Designing an antibody against a bacterial Roadblock/LAMTOR2 domain protein

How can a binder cover exposed hydrocarbon without stranding the polar groups around it? On this bacterial Roadblock/LAMTOR2 domain-containing protein, the site combines a helical face, where leucines lie among charged and amide side chains, with loops rich in small polar residues. Any polar group that gives up water here needs a partner in exchange. All structures and outcomes below are computed, so every statement about binding is a prediction from a modelled interface, not a measurement.

The target sequence is: MYQILSELNKTSGITGSMLVGQDGIVIAADLHSGIQDDTVGALASSIISSVQKSLEMLKQTPLRQVTVEASQGKFFLTDVEVGVLVVTTEPSVNMGLVRLEIKNAAAKLKNR

The starting antibody Fv is: VH: EVKLVESGGGLVKPGGSLKLSCAASGFTFSSHYMSWVRQTPEKRLEWVATINNDGDSFYSLDSVKGRFTFFRDNARNTLYLQMSSLRSEDTAMYFCSRHKTGIGLDYWGQGTLVTVSS VL: DVLMTQTPLSLPVGLGDQASISCRSSQSLLSSRGNNYLEWYLQKPGQSPKLLIYKASNRFSGVPDRFSGSGSGTDFTLKISRVEAEDLGVYYCFQFFYDQNTFGGGTKLEIK

Modelled complex:
Amino acid sequence: MYQILSELNKTSGITGSMLVGQDGIVIAADLHSGIQDDTVGALASSIISSVQKSLEMLKQTPLRQVTVEASQGKFFLTDVEVGVLVVTTEPSVNMGLVRLEIKNAAAKLKNR
Amino acid sequence: EVKLVESGGGLVKPGGSLKLSCAASGFTFSSHYMSWVRQTPEKRLEWVATINNDGDSFYSLDSVKGRFTFFRDNARNTLYLQMSSLRSEDTAMYFCSRHKTGIGLDYWGQGTLVTVSS
Amino acid sequence: DVLMTQTPLSLPVGLGDQASISCRSSQSLLSSRGNNYLEWYLQKPGQSPKLLIYKASNRFSGVPDRFSGSGSGTDFTLKISRVEAEDLGVYYCFQFFYDQNTFGGGTKLEIK
Repeated sequence: MYQILSELNKTSGITGSMLVGQDGIVIAADLHSGIQDDTVGALASSIISSVQKSLEMLKQTPLRQVTVEASQGKFFLTDVEVGVLVVTTEPSVNMGLVRLEIKNAAAKLKNR
Repeated sequence: EVKLVESGGGLVKPGGSLKLSCAASGFTFSSHYMSWVRQTPEKRLEWVATINNDGDSFYSLDSVKGRFTFFRDNARNTLYLQMSSLRSEDTAMYFCSRHKTGIGLDYWGQGTLVTVSS
Repeated sequence: DVLMTQTPLSLPVGLGDQASISCRSSQSLLSSRGNNYLEWYLQKPGQSPKLLIYKASNRFSGVPDRFSGSGSGTDFTLKISRVEAEDLGVYYCFQFFYDQNTFGGGTKLEIK
């Protein structure tokens, strides 16, 4: 798991990655040094839960990915069965490359 | 030795279609991302697309979205580019290239020429 | 799209001389983790492009040590300490840090 995150972080524009369990607890992390792992894990769990509930009300399940754009960067939250893959990026980033790398990493996590 | 050989180029009228192939050997094709890059008659290089190792995801140059489809056959070690609705600005030498994460486009084929002319 | 501007467009040089090629990007290629995502390629006459430098300053495997890359942010330089006949061709800089990956316009290195 950490090896998958470490390889993902080699991608241009990715600043960190983390795997959060379905219970919201951090399984593995390789984040930028200014951010607490458990804080990001709790926020990711909260965001996923909220969006999942909204999609169920709209009959638009299952949730595949949430993208959050903030002033300091972007967060990508991807369901990977064992939990949520969280990827952090630069504010301006190659979205095509990042999404392609996330899909590859998610597939590796699902096949373990 | 890494080897990439493009084929399928030719002369085509505007609005026409072509399918390019890139035969790969000398490396584990299915574990590498692949790219298409084209060179115009003015010698300008343009990245066209990058496809992941399983072939289920790609991203591309905005001007070719909806006209070009990218896919690969890992059992045959072959990369494909299906072009449609071709325009004169698509005239170029088309290269396939291996993409290595963290490094770049480390090996290139010789190219195949596509000419779009009335 | 990120504009990559190369100067000069043509660089006549004597064998054994130092050559210096500039690439300027319209946006910074420096990541928050300290990497500059800028590549240099050489296309020799009648050949396909070949990778020389990645991450602004790292020589690719098999590239002679007379090639060196430097710079940060928006301003990058490729230097050839002692030009040889096999160094002739067109040099391109390339970025994939931002969406819509872009090459520079090229710099032709030729013998005067």

Numbering is sequential along each chain. HC and LC mark the antibody's heavy and light chains, and unmarked residues in a contact belong to the target. Initially, HC faces the helix around target Leu100, while LC meets the loops around target Ser12 and Asn94. Each mutant is compared with the reference, meaning the best design so far.

LC Asn101 to Pro, in CDR-L3, is predicted to be strongly deleterious. The asparagine hydrogen-bonds to target Asn94, whereas the mutant yields no reliable pose. Proline has no hydrogen-bond donor and restricts the backbone, so it may both remove a contact and distort the loop.

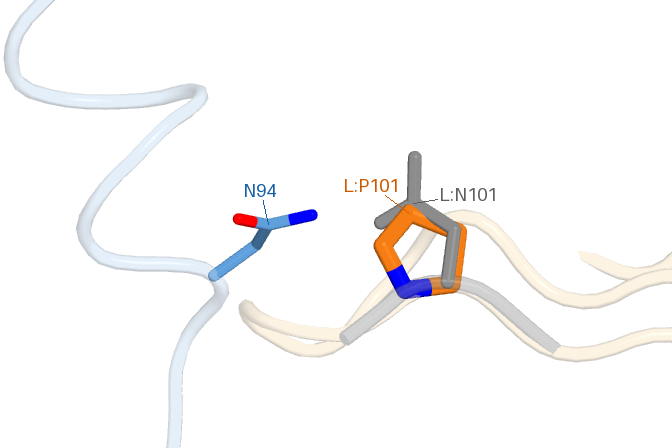
LC Asn101 to Pro is overlaid on the earlier pose near target Asn94, with the old side chain gray, the new one orange and the target blue. Dashes in these pictures mark polar contacts in a single prediction; some don't hold up in repeat predictions, and the text doesn't count them.

HC Tyr59 to Gln, in CDR-H2, ranks far worse. The tyrosine lies against target Asn94, Gly96, Leu97 and Leu100, and with glutamine the complex cannot be placed with confidence. Glycine leaves an opening beside the leucines that a broad ring probably fills better than a flexible amide.

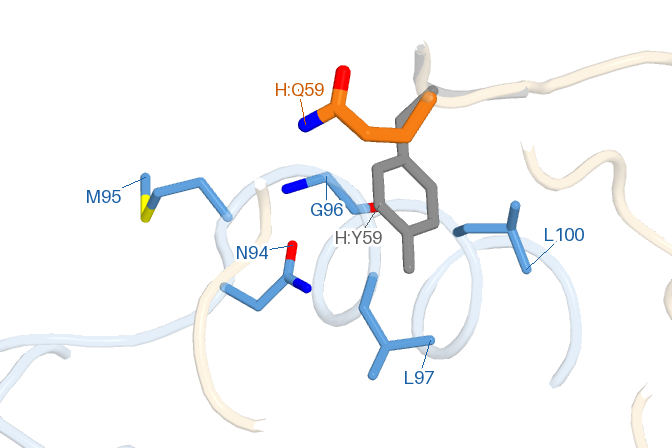
HC Tyr59 to Gln is overlaid on the earlier pose beside target Asn94, Gly96, Leu97 and Leu100.

For HC Asp56 to Gln, also in CDR-H2, predicted affinity is lower. The aspartate rests against target Lys103, with a backbone hydrogen bond between them. Glutamine keeps no consistent contact, and the antibody docks differently. Losing negative charge near a lysine is one plausible cause, and a change in loop shape is another.

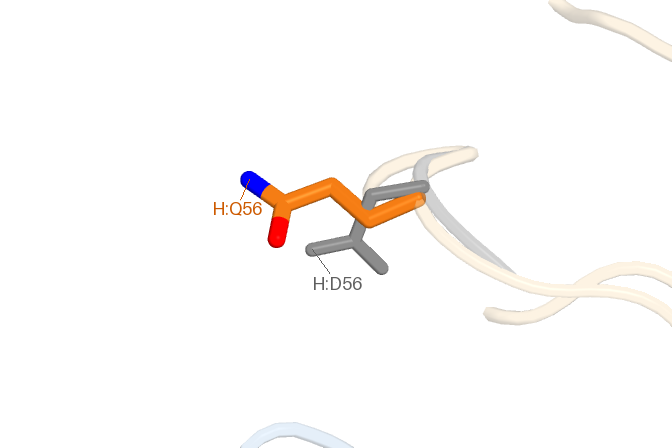
HC Asp56 to Gln is shown with the old binder overlaid on the new pose, where no target residue is close enough to draw.

LC Tyr37 to Ala, in CDR-L1, is predicted to be beneficial and becomes the reference. The tyrosine presses on target Ser12, which alanine only grazes. LC Arg33 gains contact with His32 but loses its hydrogen bond to the Thr15 backbone. LC Ser32 loses a hydrogen bond to Glu90, and HC Tyr59 leaves Asn94. These contacts do not explain the gain, but they suggest that the ring is dispensable.

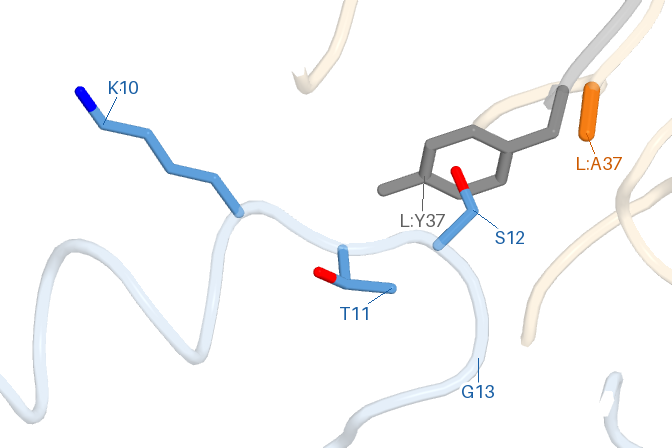
LC Tyr37 to Ala is shown beside target Lys10, Thr11, Ser12 and Gly13.

LC Tyr98 to Met, in CDR-L3, brings a predicted loss. Both side chains touch target Ser92, but the backbone hydrogen bond with Asn94 disappears. LC Ser32 gains contact with Glu90, while LC Phe96 leaves Leu97 and LC Asp99 loses its hold on Asn94 and the Met95 backbone. The rigid ring may help position the whole loop.

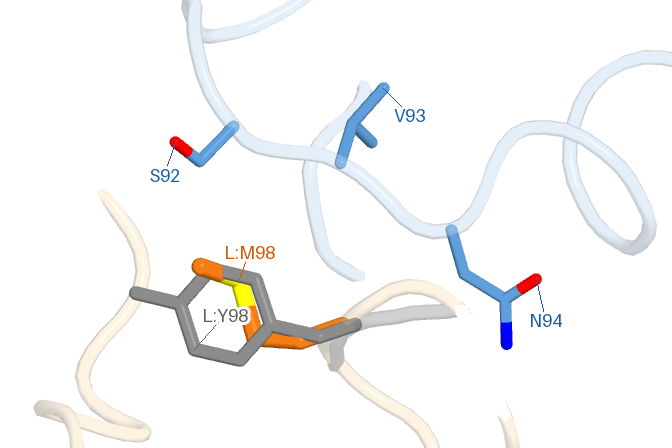
LC Tyr98 to Met is shown near target Ser92, Val93 and Asn94.

HC Thr101 to Val, in CDR-H3, ranks worse. Threonine brushes target Lys10, Thr11 and Glu101, and valine brushes only the glutamate. Again LC Ser32 gains contact with Glu90 and LC Phe96 leaves Leu97. The substitution exchanges a hydroxyl for a methyl at nearly constant size, which suggests that these polar surroundings prefer the hydroxyl.

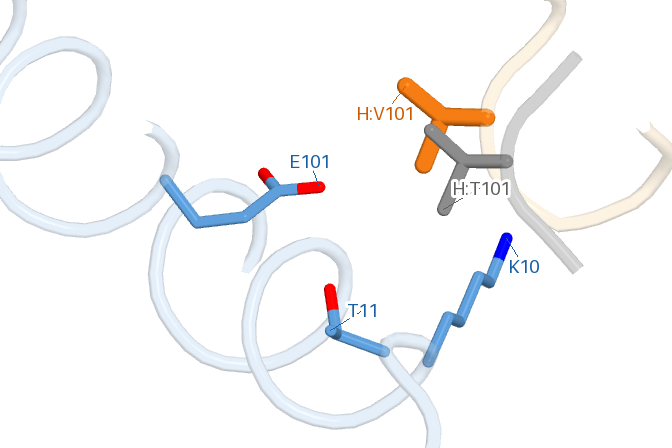
HC Thr101 to Val is shown near target Lys10, Thr11 and Glu101.

HC Thr101 to Trp is predicted to be very harmful. Where threonine makes only light contact, the indole lies against target Glu101, and LC Arg33 regains its hydrogen bond to the Thr15 backbone. Closer packing need not pay: a large hydrophobic ring may shield the carboxylate from water without compensating it.

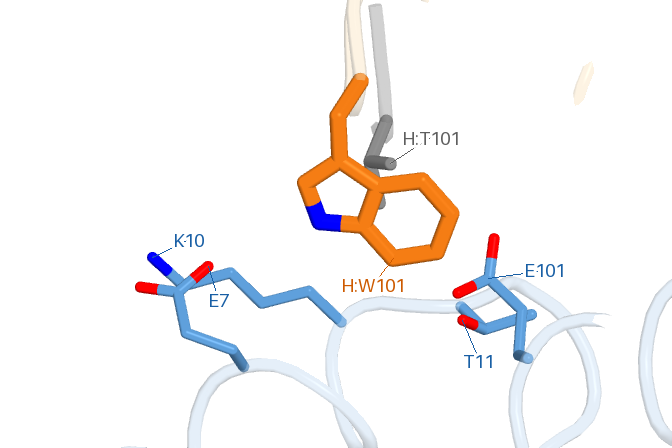
HC Thr101 to Trp is shown among target Glu7, Lys10, Thr11 and Glu101.

With HC Tyr33 to Trp, in CDR-H1, predicted affinity is much lower. Tyrosine contacts target Leu100, Glu101 and Asn104 and hydrogen-bonds to the latter two. Tryptophan instead meets Met1 and Ile27 in a different pose. The larger ring probably cannot fit against the helix while preserving those bonds.

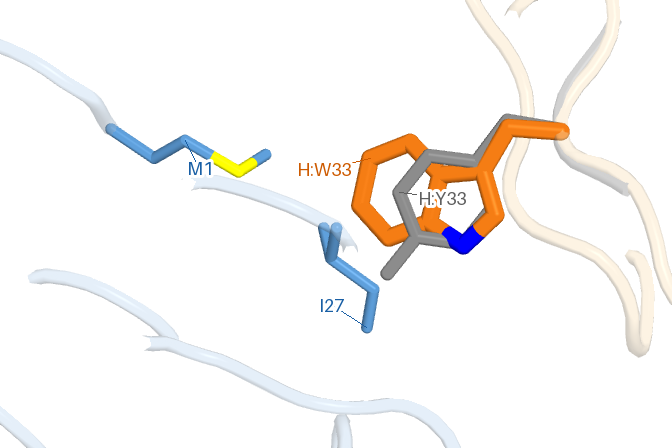
HC Tyr33 to Trp is shown near target Met1 and Ile27, with the old binder overlaid on the new pose.

HC Tyr59 to His produces a large predicted loss. In the reference, tyrosine covers target Gly96, Leu97 and Leu100, but histidine gives no dependable pose. Taken with the glutamine mutant, this suggests that a smaller, more polar side chain is inadequate on this patch, even when it is aromatic.

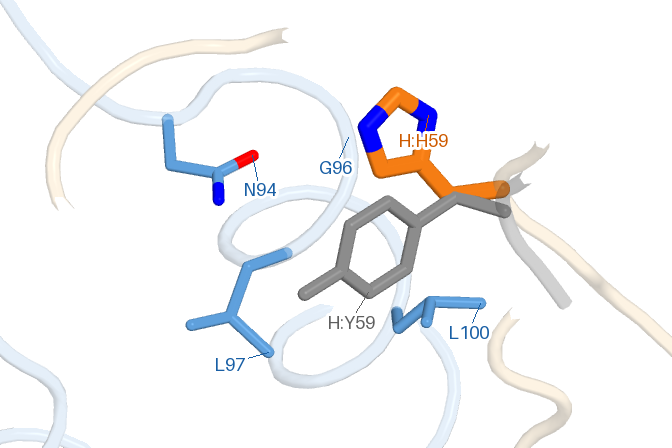
HC Tyr59 to His is shown with target Asn94, Gly96, Leu97 and Leu100.

HC Ser57 to Asp, in CDR-H2, is predicted to be helpful and joins LC Ala37 in the reference. Serine touches only target Lys103. Aspartate contacts Arg99, Leu100 and Lys103 and forms salt bridges with both basic residues. HC Phe58 adds a backbone hydrogen bond with Arg99, HC Tyr59 returns to Asn94, and HC Tyr33 trades its bond to Asn104 for one to the Leu100 backbone. Arg99 and Lys103 lie one helical turn apart, so one carboxylate can reach both, the likely source of the gain.

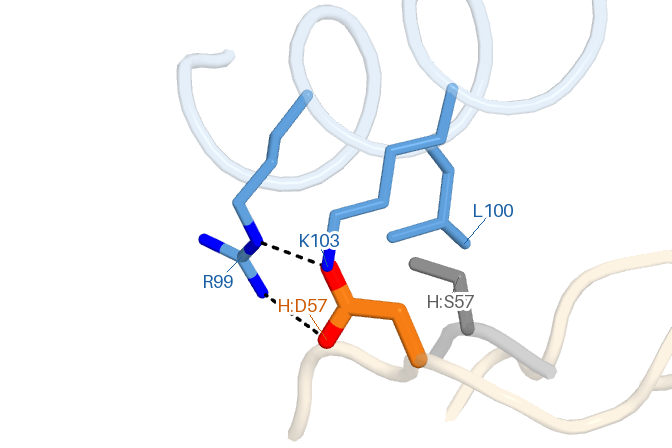
HC Ser57 to Asp is shown beside target Arg99, Leu100 and Lys103.

LC Ala37 to Trp is predicted to be neutral, so alanine stays. The indole covers target Thr11 and Ser12, which is more than alanine reaches. HC Tyr59 gains a hydrogen bond to Asn94, and LC Phe96 gains contact with Ser12. However, HC Asp57 packs less against Arg99, and LC Tyr98 and LC Asp99 lose hydrogen bonds with Asn94 and Met95, respectively. These changes may cancel. Size alone evidently does not govern this position.

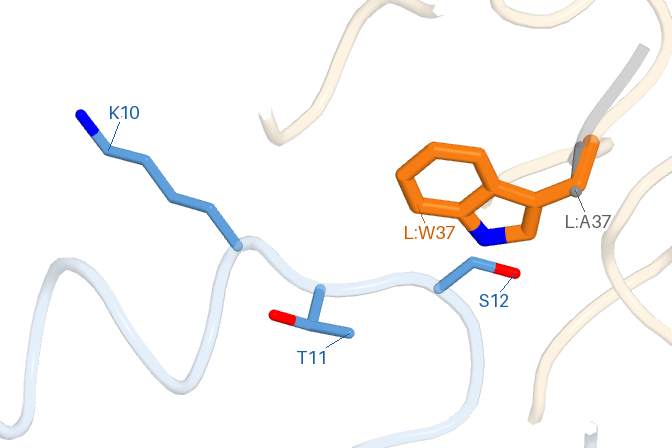
LC Ala37 to Trp is shown beside target Lys10, Thr11 and Ser12.

LC Arg33 to Lys, in CDR-L1, ranks about the same and is not retained. Arginine hydrogen-bonds to the target Asn9 backbone and rests on Thr15. Lysine bonds to the backbones of Asn9 and Ile14 and rests on His32. Either long, positive donor seems able to satisfy the carbonyls here.

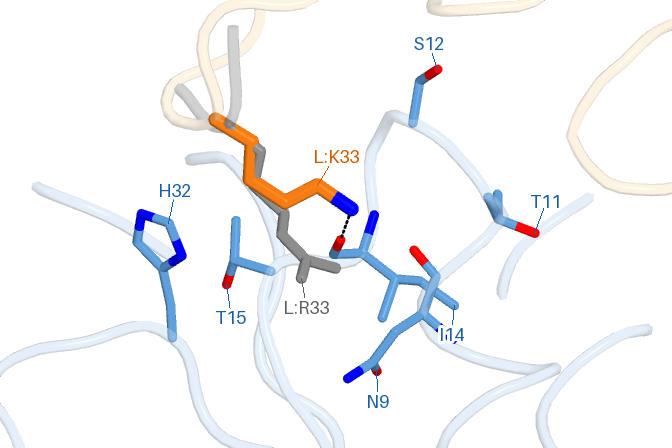
LC Arg33 to Lys is shown near target Asn9, Ile14, Thr15 and His32.

LC Asp99 to Leu, in CDR-L3, ranks far worse. Aspartate contacts target Asn94 and Met95 and hydrogen-bonds to the Met95 backbone, while leucine keeps only the Asn94 contact. Hydrocarbon probably suits this polar spot poorly. The missing bond is unlikely to explain everything, since the neutral LC Ala37 to Trp mutant also lacks it.

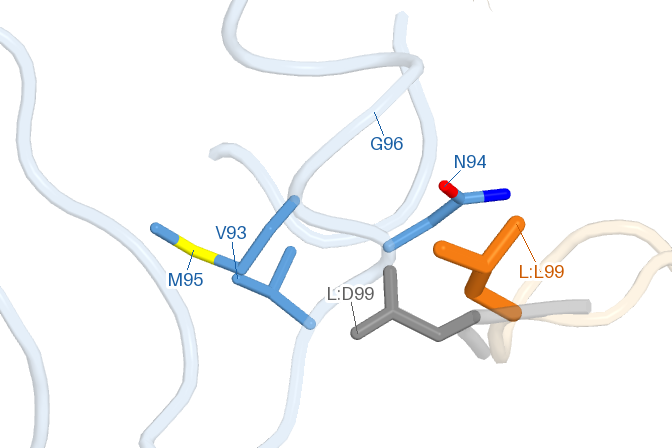
LC Asp99 to Leu is shown near target Val93, Asn94, Met95 and Gly96.

HC Tyr33 to Asn gives a predicted gain and enters the reference. Tyrosine lies against target Leu100, Glu101 and Asn104, hydrogen-bonding to Glu101 and to the helix backbone. Asparagine gives up that packing but bonds to both Glu101 and Asn104. HC Thr50 now reaches Leu100, and HC Asn53 meets Asn104 with packing and a backbone hydrogen bond. A compact polar residue appears to let CDR-H2 approach the helix, consistent with the poor showing of tryptophan.

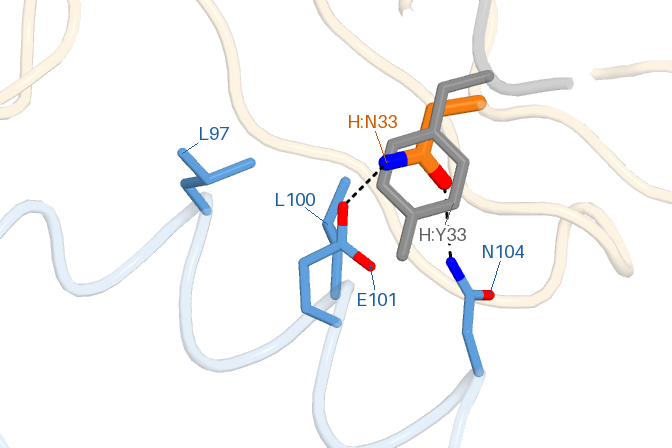
HC Tyr33 to Asn is shown beside target Leu97, Leu100, Glu101 and Asn104.

HC Asn52 to Asp, in CDR-H2, is predicted to be deleterious. Both residues touch target Leu100, but HC Tyr59 loses its hydrogen bond to Asn94. With shape nearly unchanged, the cost may come from placing a charge against leucine, close to the already negative HC Asp56 and HC Asp57.

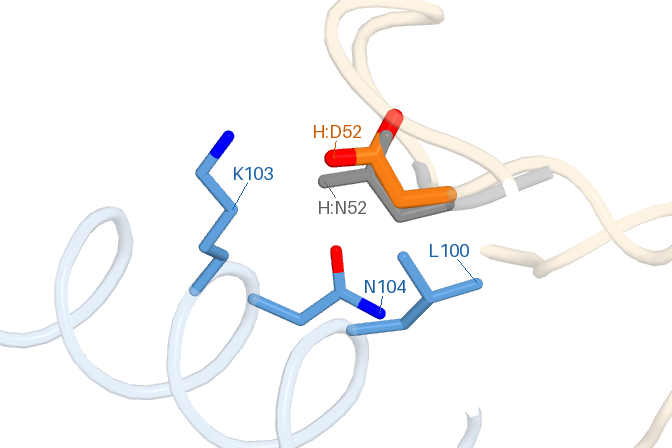
HC Asn52 to Asp is shown near target Leu100, Lys103 and Asn104.

The best design carries LC Tyr37 to Ala, HC Ser57 to Asp and HC Tyr33 to Asn. It ranks far better than the start, and its interface is modelled with confidence.

Its sequence is: VH: EVKLVESGGGLVKPGGSLKLSCAASGFTFSSHNMSWVRQTPEKRLEWVATINNDGDDFYSLDSVKGRFTFFRDNARNTLYLQMSSLRSEDTAMYFCSRHKTGIGLDYWGQGTLVTVSS VL: DVLMTQTPLSLPVGLGDQASISCRSSQSLLSSRGNNALEWYLQKPGQSPKLLIYKASNRFSGVPDRFSGSGSGTDFTLKISRVEAEDLGVYYCFQFFYDQNTFGGGTKLEIK

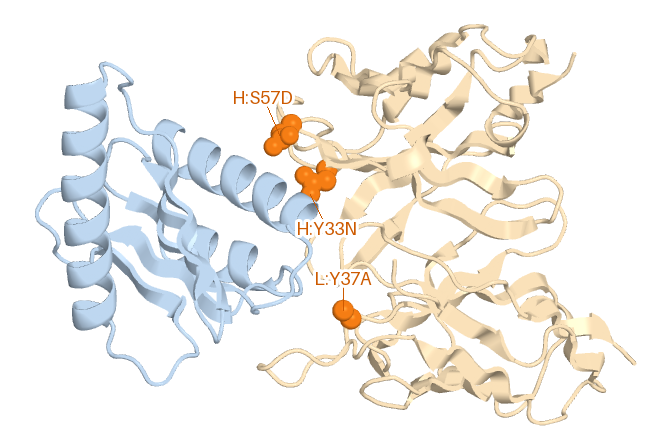
The final complex is shown with the target pale blue, the binder pale orange and the side chains that differ from the start as orange spheres.

On the target helix, the predictions favor HC Tyr59 over Gly96, Leu97 and Leu100, a carboxylate at HC position 57 between Arg99 and Lys103, and a compact amide at HC position 33 for Glu101 and Asn104. They also favor keeping HC Asn52 uncharged, retaining HC Asp56, and leaving a small hydroxyl at HC position 101, where threonine bonds to target Glu101 in the final model.

Around the target's Asn94 loop, they favor LC Tyr98 and the polar LC Asp99 and LC Asn101, alongside backbone hydrogen bonds from the untested LC Phe96 and LC Phe97. CDR-L1 looks more tolerant, accepting alanine or tryptophan at position 37 and either arginine or lysine at 33. The changes predicted to be worth avoiding are proline at LC position 101, tryptophan at HC positions 33 and 101, smaller polar replacements for HC Tyr59, and hydrocarbon in place of the polar groups at HC position 101 and LC position 99.